Q: What is the starting design, and how does it sit on its target?

A: The target is the Mu-like prophage protein gp36 from Gammaproteobacteria, possibly a single domain of it: MSATVYASQQDLLDRDASFVWTVAAQQGNPDALDEVAINAALADATEEINTFLSRYPLPLSSVPRTLNRVAISIAFYWLADRDSSVTDLVQKRYDDAIAILKDIQAGRRDLGVPQAEKPKETNTGKAEVIDASRPPIRKQLGGVL

The starting design is a 72-residue minibinder: SRLRITKIKLNPDGEVLDEVEFELRQISYEDLRDYYRRNAKGFEELADNAFVHSRKDKEGNEGLMIVEELPN

Predicted starting complex, target first:
């Protein structure tokens, strides 16, 4: 059962084609990309992202732009990690991607797609910043978190 | 540009775990060198037409990438 992927090979090429060639050329035919490795890195990124989406029914109804960007950064990290050649920039982008995912998991950042349960409305202002209980129509429903 | 890329993986004892060498034509040498110079602490220029990037992973293995611009 194939789940939604959040980024494609073309997304990596659009972000940085030169780096894709550096980390993912085929060893036996360097005029071609190693599509098996690329797709594995993209699948690994998808699986890693999904571990942070406990608030959401999976598969998602659409791919949020935020998850596309996060998946691209994570896929580059795994491709570069294969030969121990992660650059500082790739590491930083990975760390930033994980920080975003942690915010999503905690409810501090919303993906803009339906969550598993609707928030309960409470109207106490912004006491702990992520209390969506005010304005009157936002509330968190249903999870012990 | 025509580039020769050599990737070597070493264990913590310095033994070669893997070595591959291939050519690329899809990347400018200067652009790749400038990327690594800006973005990687393990960057070192070896000559006007060659650089190396090195980095240890969390297991203590070392990845080396040697990039050489080939004459045309």
């Amino acid at each position: 059962m194939s789940a939604t992927v959040y980024a494609s090979q073309q997304d990596l090429l659009d972000r940085d084609a030169s780096f894709v060639w550096t980390v993912a050329a085929q060893q036996g035919n360097p005029d071609a990309l190693d599509e098996v490795a690329i797709n594995a890195a993209l699948a690994d990124a998808t699986e890693e992202i999904n571990t942070f989406l406990s608030r959401y029914p999976l598969p998602l109804s659409s791919v949020p732009r935020t998850l596309n960007r996060v998946a691209i950064s994570i896929a580059f990290y795994w491709l570069a990690d294969r030969d121990s050649s992660v650059t500082d920039l790739v590491q930083k982008r990975y760390d930033d991607a994980i920080a975003i995912l942690k915010d999503i998991q905690a409810g501090r950042r919303d993906l803009g797609v339906p969550q598993a349960e609707k928030p309960k409305e409470t109207n106490t202002g912004k006491a702990e910043v992520i209390d969506a209980s005010r304005p009157p129509i936002r509330k968190q429903l249903g999870g012990v978190l | 540009s025509r580039l020769r890329i050599t990737k070597i993986k070493l264990n913590p004892d310095g033994e070669v775990l893997d070595e591959v060498e291939f050519e690329l034509r899809q990347i400018s040498y200067e652009d790749l060198r400038d990327y690594y110079r800006r973005n990687a602490k393990g960057f070192e220029e070896l000559a006007d037409n060659a650089f190396v990037h090195s980095r240890k992973d969390k297991e203590g293995n070392e990845g080396l990438m040697i990039v050489e611009e080939l004459p045309n």

The binder's Leu24, Gln26 and Ile27 lie against the target helix carrying Trp21. Its first helix and residues including Lys41, His53 and Arg55 meet the target from Ser85 to Gln91, while its Lys7 reaches the target's Thr22 and Asp83. All structures and effects here come from comparing predictions, not from measurement.

Q: Consider E62L. Does it raise, lower or preserve predicted binding?

A: It raises it. Neither glutamate nor leucine at this position in the binder's fifth strand keeps a steady hold on the target, so contacts don't explain the gain. Leu62 is carried forward.

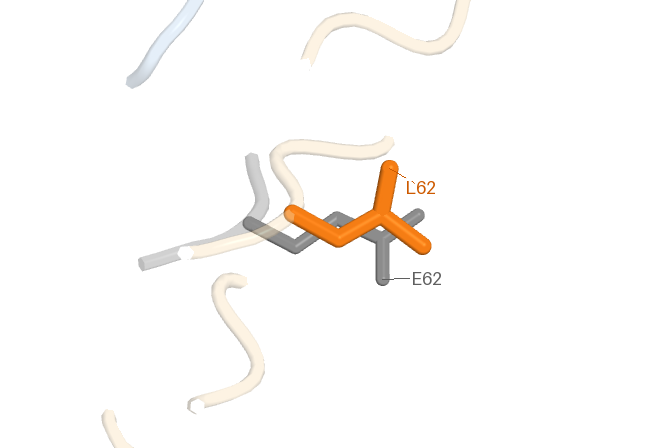
E62L, with no target residue near enough to draw; close-ups show old side chains in gray, new ones in orange and target residues in blue. Only one of the repeated predictions is pictured each time, with dashes for its possible hydrogen bonds; the text follows the consensus of the predictions, so the two can differ.

Q: Could L24F, Y36F and K41L together cost the binder some grip?

A: Yes, the predicted grip loosens greatly, and no reliable pose emerges. Leu24 rested on the target's Trp21, Tyr36 on its Thr87 and Lys41 on its Asp88. Added bulk, a lost hydroxyl or a lost charge could each matter, but this trial can't separate them. All are dropped.

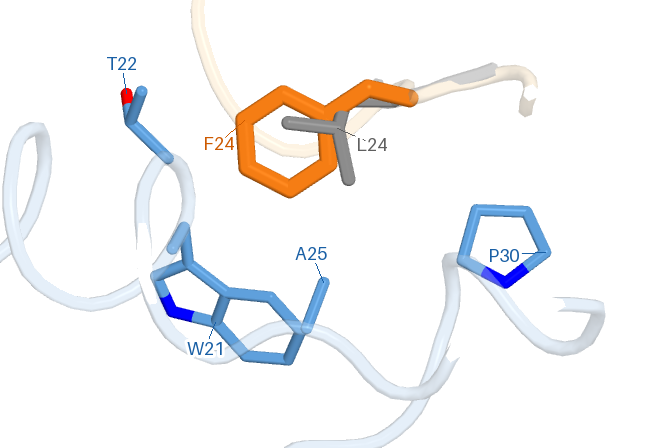
L24F with the target's Trp21, Thr22, Ala25 and Pro30.

Q: How is modelled binding affected by V52I?

A: It isn't, really. Neither side chain, in the binder's fourth strand, steadily touches the target. Val52 stays.

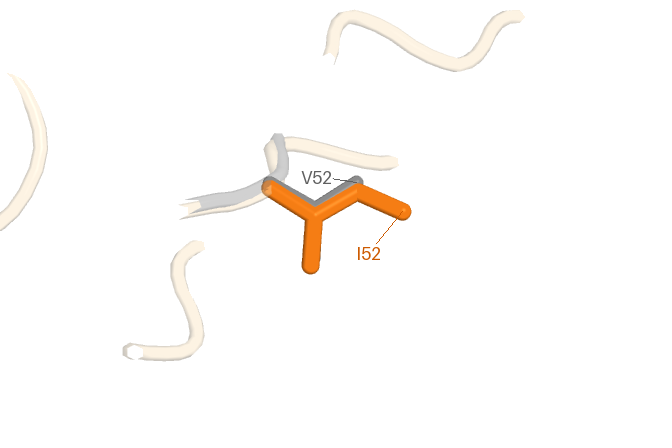
V52I, with the old binder laid onto the new pose and no target residue near enough to draw.

Q: Is predicted binding preserved, improved or reduced following I27V?

A: Greatly improved. In a binder loop, Ile27 lay against the target's Ser18, Trp21 and Thr22, whereas valine keeps only Ser18. Being one carbon smaller, it may let the loop settle against that helix without crowding. Val27 joins the best design so far.

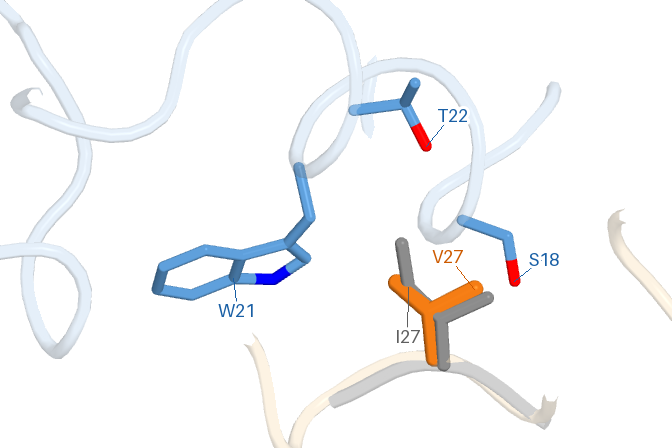
I27V with the target's Ser18, Trp21 and Thr22.

Q: Consider D57H. Does predicted binding rise, fall or hold?

A: It falls. Asp57, in the fourth strand, had no steady partner, and histidine only grazes the target's Asp81 and Ser84. The binder's Tyr36 and His53 gain hydrogen bonds to the target backbone, but its Arg55 loses one to Val86, perhaps a poor trade. Asp57 stays.

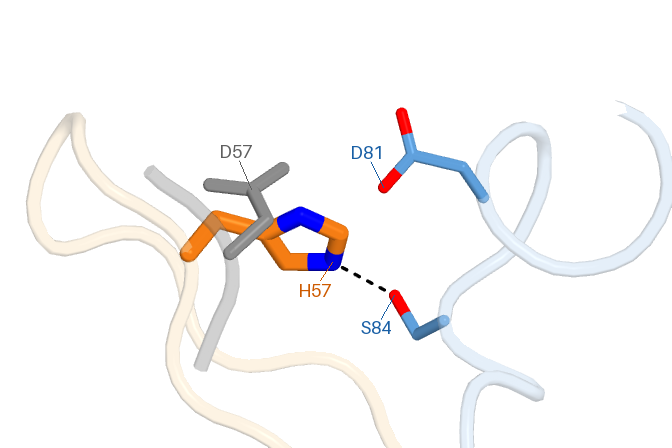
D57H with the target's Asp81 and Ser84.

Q: Could D18K, R25K and D31T together weaken the grip?

A: No, the predicted grip tightens. Binder position 18, previously without a steady contact, now forms a salt bridge to the target's Asp83. Lys25 keeps arginine's bridge to the target's Asp31, the binder's Thr31 brushes the target's Ser18, and its Asp57 settles against Ser84. Shedding negative charge plausibly suits these acidic surroundings, though no single mutation can take the credit. All are carried forward.

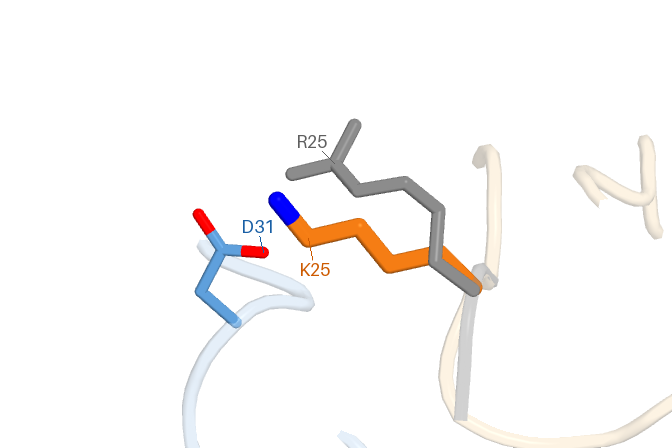
R25K with the target's Asp31.

Q: What does V27I do to expected binding?

A: It weakens it. Restoring isoleucine adds the target's Trp21 to the Ser18 contact, yet the extra touch doesn't pay. This supports the inference that space here is tight, and Val27 stays.

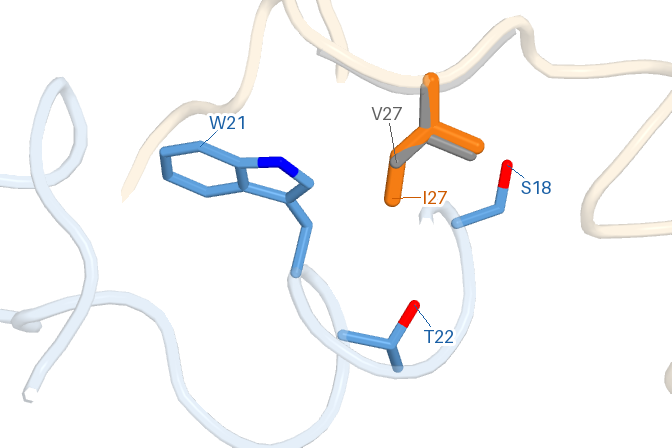
V27I with the target's Ser18, Trp21 and Thr22.

Q: Is predicted binding preserved, improved or reduced after L32N?

A: Sharply reduced, with no dependable pose. Leu32, in the binder's first helix, sat against the target's Thr22. Polar asparagine probably can't replace that hydrophobic packing, and may also unsettle the helix. Leu32 stays.

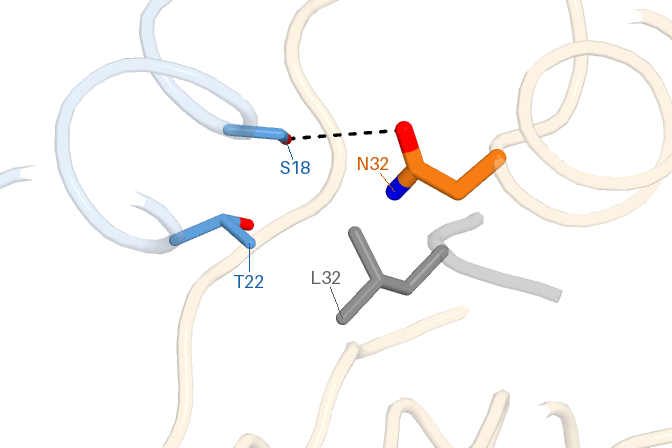
L32N with the target's Ser18 and Thr22.

Q: Consider E23D. Does it raise, lower or preserve modelled binding?

A: It roughly preserves it. Both acids, in the second strand, merely skim the target's Pro30, so shortening the side chain changes little. Glu23 stays.

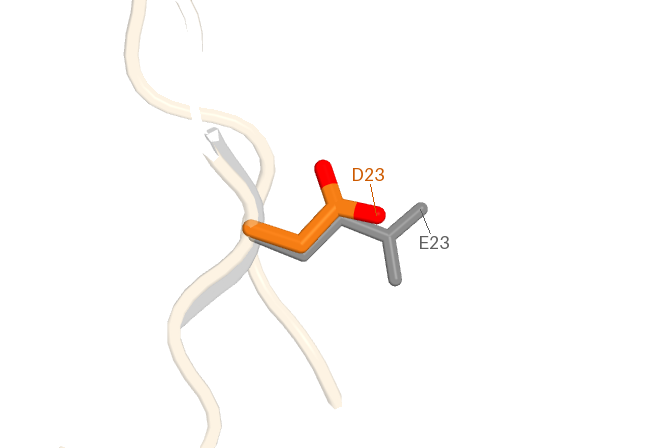
E23D, with no target residue near enough to draw.

Q: Could K18L, L24Y and V27H together cost some grip?

A: Yes, the predicted grip loosens greatly, and the binder's placement becomes uncertain. Leucine can't make Lys18's salt bridge to the target's Asp83, and rings replace the smaller side chains that met the target's Trp21 and Ser18. Lost charge or crowding could be responsible. None is kept.

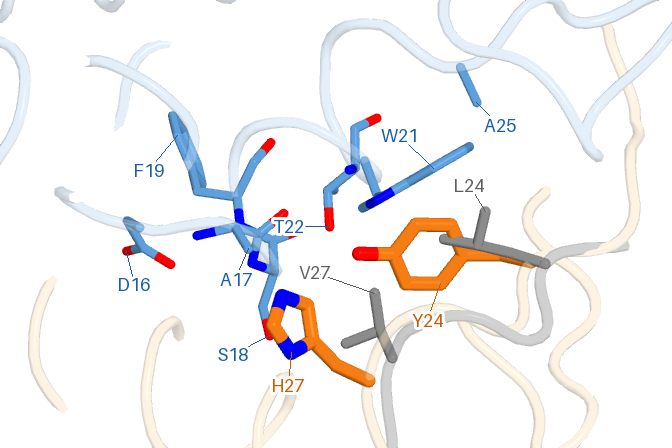
L24Y and V27H laid onto the earlier design's pose, with target residues including Ser18, Trp21 and Thr22.

Q: How is predicted binding affected by K9F, V20P and N39V together?

A: Very negatively, and no trustworthy pose results. Lys9 grazed the target's Arg82 and Ser84, Val20 lay on its Gln27, and Asn39 made backbone hydrogen bonds with its Asp88 and Leu89. Proline can disrupt a strand and valine is a poor helix former, but the cause isn't isolated. All are dropped.

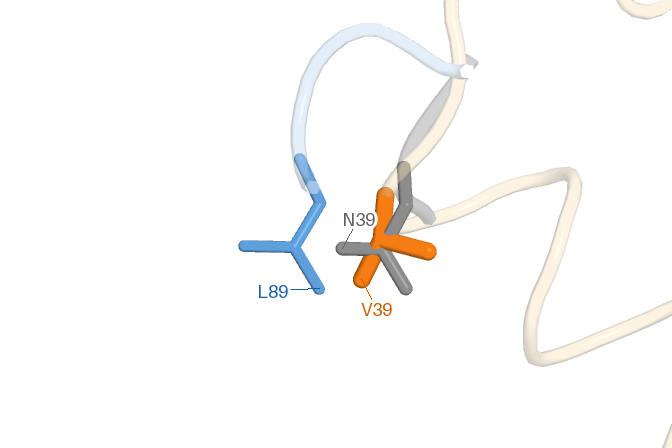
N39V laid onto the earlier design's pose, with the target's Leu89.

Q: Is expected binding preserved, improved or reduced following G63Y?

A: Reduced. Gly63, in the fifth strand, scarcely reached the target's Asp83 and Ser84, and tyrosine presses against both. The binder meanwhile loses Lys18's salt bridge, His53's contact with Ser85 and Arg55's hydrogen bond to Val86, suggesting the ring displaces this target loop. Gly63 stays.

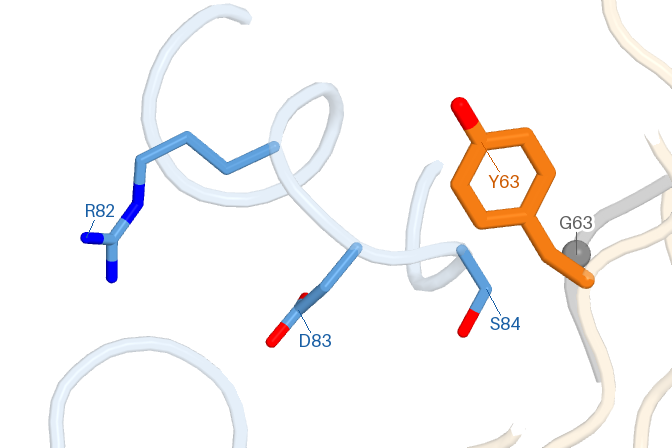
G63Y with the target's Arg82, Asp83 and Ser84.

Q: Consider D57S. Does predicted binding rise, fall or hold?

A: It holds about level. Serine gives up Asp57's hydrogen bond and close fit to the target's Ser84, while the binder's Arg55 gains a salt bridge to Asp88. These may offset each other. Asp57 stays.

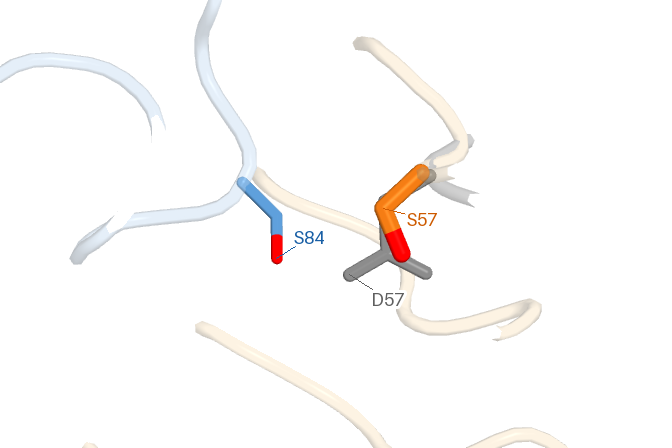
D57S with the target's Ser84.

Q: Could A40G loosen the binder's grip?

A: Yes, the predicted grip loosens. Ala40, just past the first helix, rested on the target's Thr87, while glycine only brushes Asp88. The binder's Arg55 gains a bridge to Asp88 but loses its bond to Gln91, Asn39 loses its backbone bond to Leu89, and His53 leaves Ser85. Alanine's methyl probably helps seat this region, so Ala40 stays.

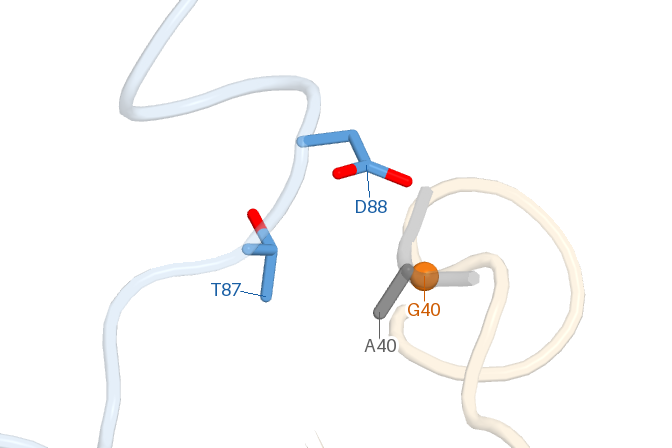
A40G with the target's Thr87 and Asp88.

Q: How is modelled binding affected by K9R, F22Q and L24M together?

A: Very negatively. Arg9 gains hydrogen bonds to the target's Asp81 and Ser84, and Met24 touches its Thr22 as well as Trp21. However, Gln22 makes only glancing contacts where Phe22 lay on the target's Gln27 and Pro30. The binder's Lys18 and Arg55 switch partners, losing bonds to Asp83 and Val86. Losing the ring is one plausible cause among several. None is kept.

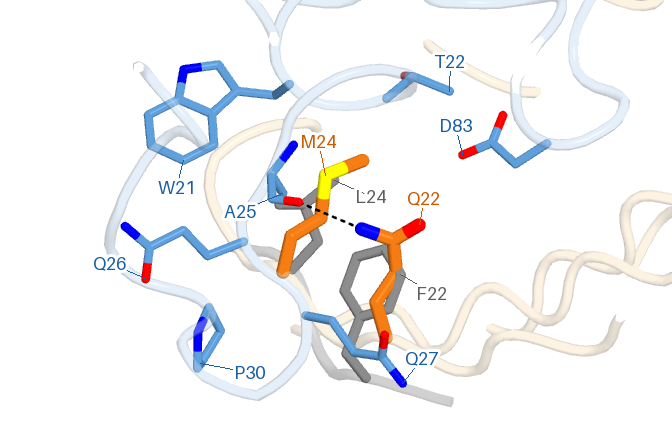
L24M and F22Q with target residues including Trp21, Thr22, Gln27 and Pro30.

Q: Is predicted binding preserved, improved or reduced following K7R?

A: Reduced. Arginine keeps lysine's links from the first strand to the target's Thr22 and Asp83, and adds a hydrogen bond to Ser85. But the binder's Met65 slips off Thr22, perhaps because the larger head group crowds the site. Lys7 stays.

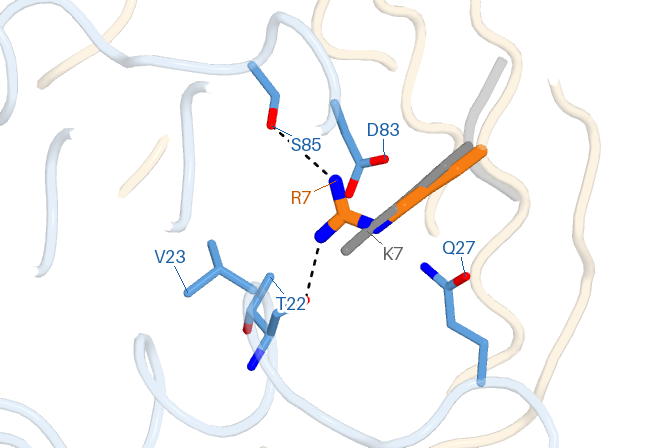
K7R with target residues including Thr22, Asp83 and Ser85.

Q: Consider H53W. Does it raise, lower or preserve predicted binding?

A: It lowers it greatly. His53, in the fourth strand, met the target's Ser85 and Thr87. Tryptophan adds Val86, and the binder's Tyr35 gains Leu89. Yet Arg55 abandons Val86 for the backbone of Asp83 and Ser84, and Lys18's salt bridge breaks. The larger ring seems to push its neighbours out of register, so His53 stays.

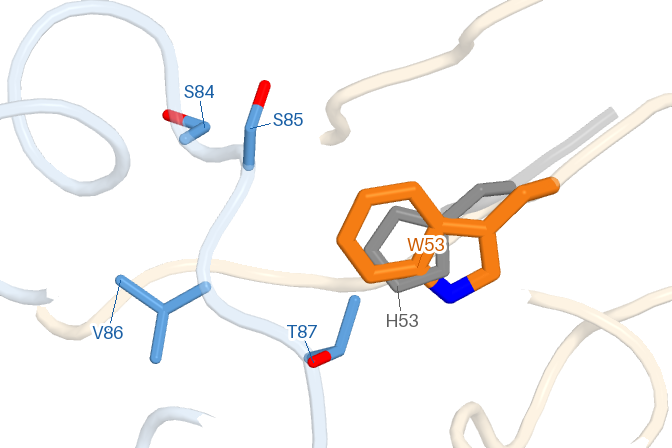
H53W with the target's Ser84, Ser85, Val86 and Thr87.

Q: Which design comes out best overall?

A: The one from the sixth trial, carrying D18K, R25K, I27V, D31T and E62L. It has a confidently modelled interface and is predicted to bind far better than the start: SRLRITKIKLNPDGEVLKEVEFELKQVSYETLRDYYRRNAKGFEELADNAFVHSRKDKEGNLGLMIVEELPN

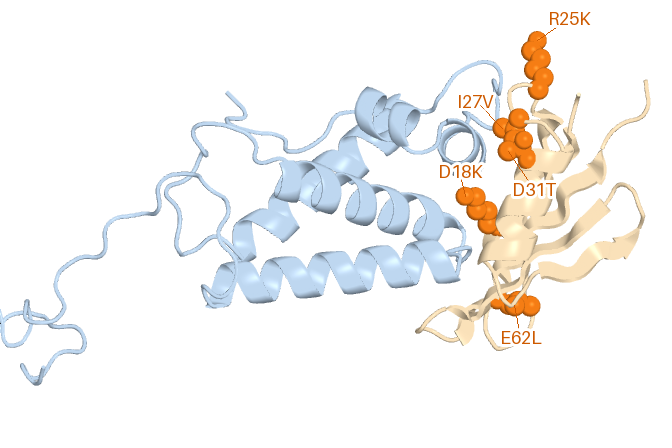
The whole final complex, with the target pale blue, the binder pale orange and side chains that differ from the start as orange spheres.

Q: What does this target want from a binder?

A: Around the target's Ser18 to Pro30, the predictions favor closely fitted hydrophobic side chains: the binder's Val27 rather than isoleucine, and Leu32 rather than asparagine. Its Phe22 and Leu24 also pack there, though they were changed only alongside other mutations. Near the target's acids, the favored design has Lys7 and Lys18 at Asp83 and Lys25 at Asp31.

Along the target's Ser84 to Gln91, the binder's Tyr35, Tyr36, Asn39, Ala40, Lys41, His53 and Arg55 carry the interface through packing and hydrogen bonds, several involving backbone. The predictions favor keeping Ala40's methyl and avoiding larger side chains at binder positions 7, 53, 57 and 63, where new contacts come at the expense of existing ones.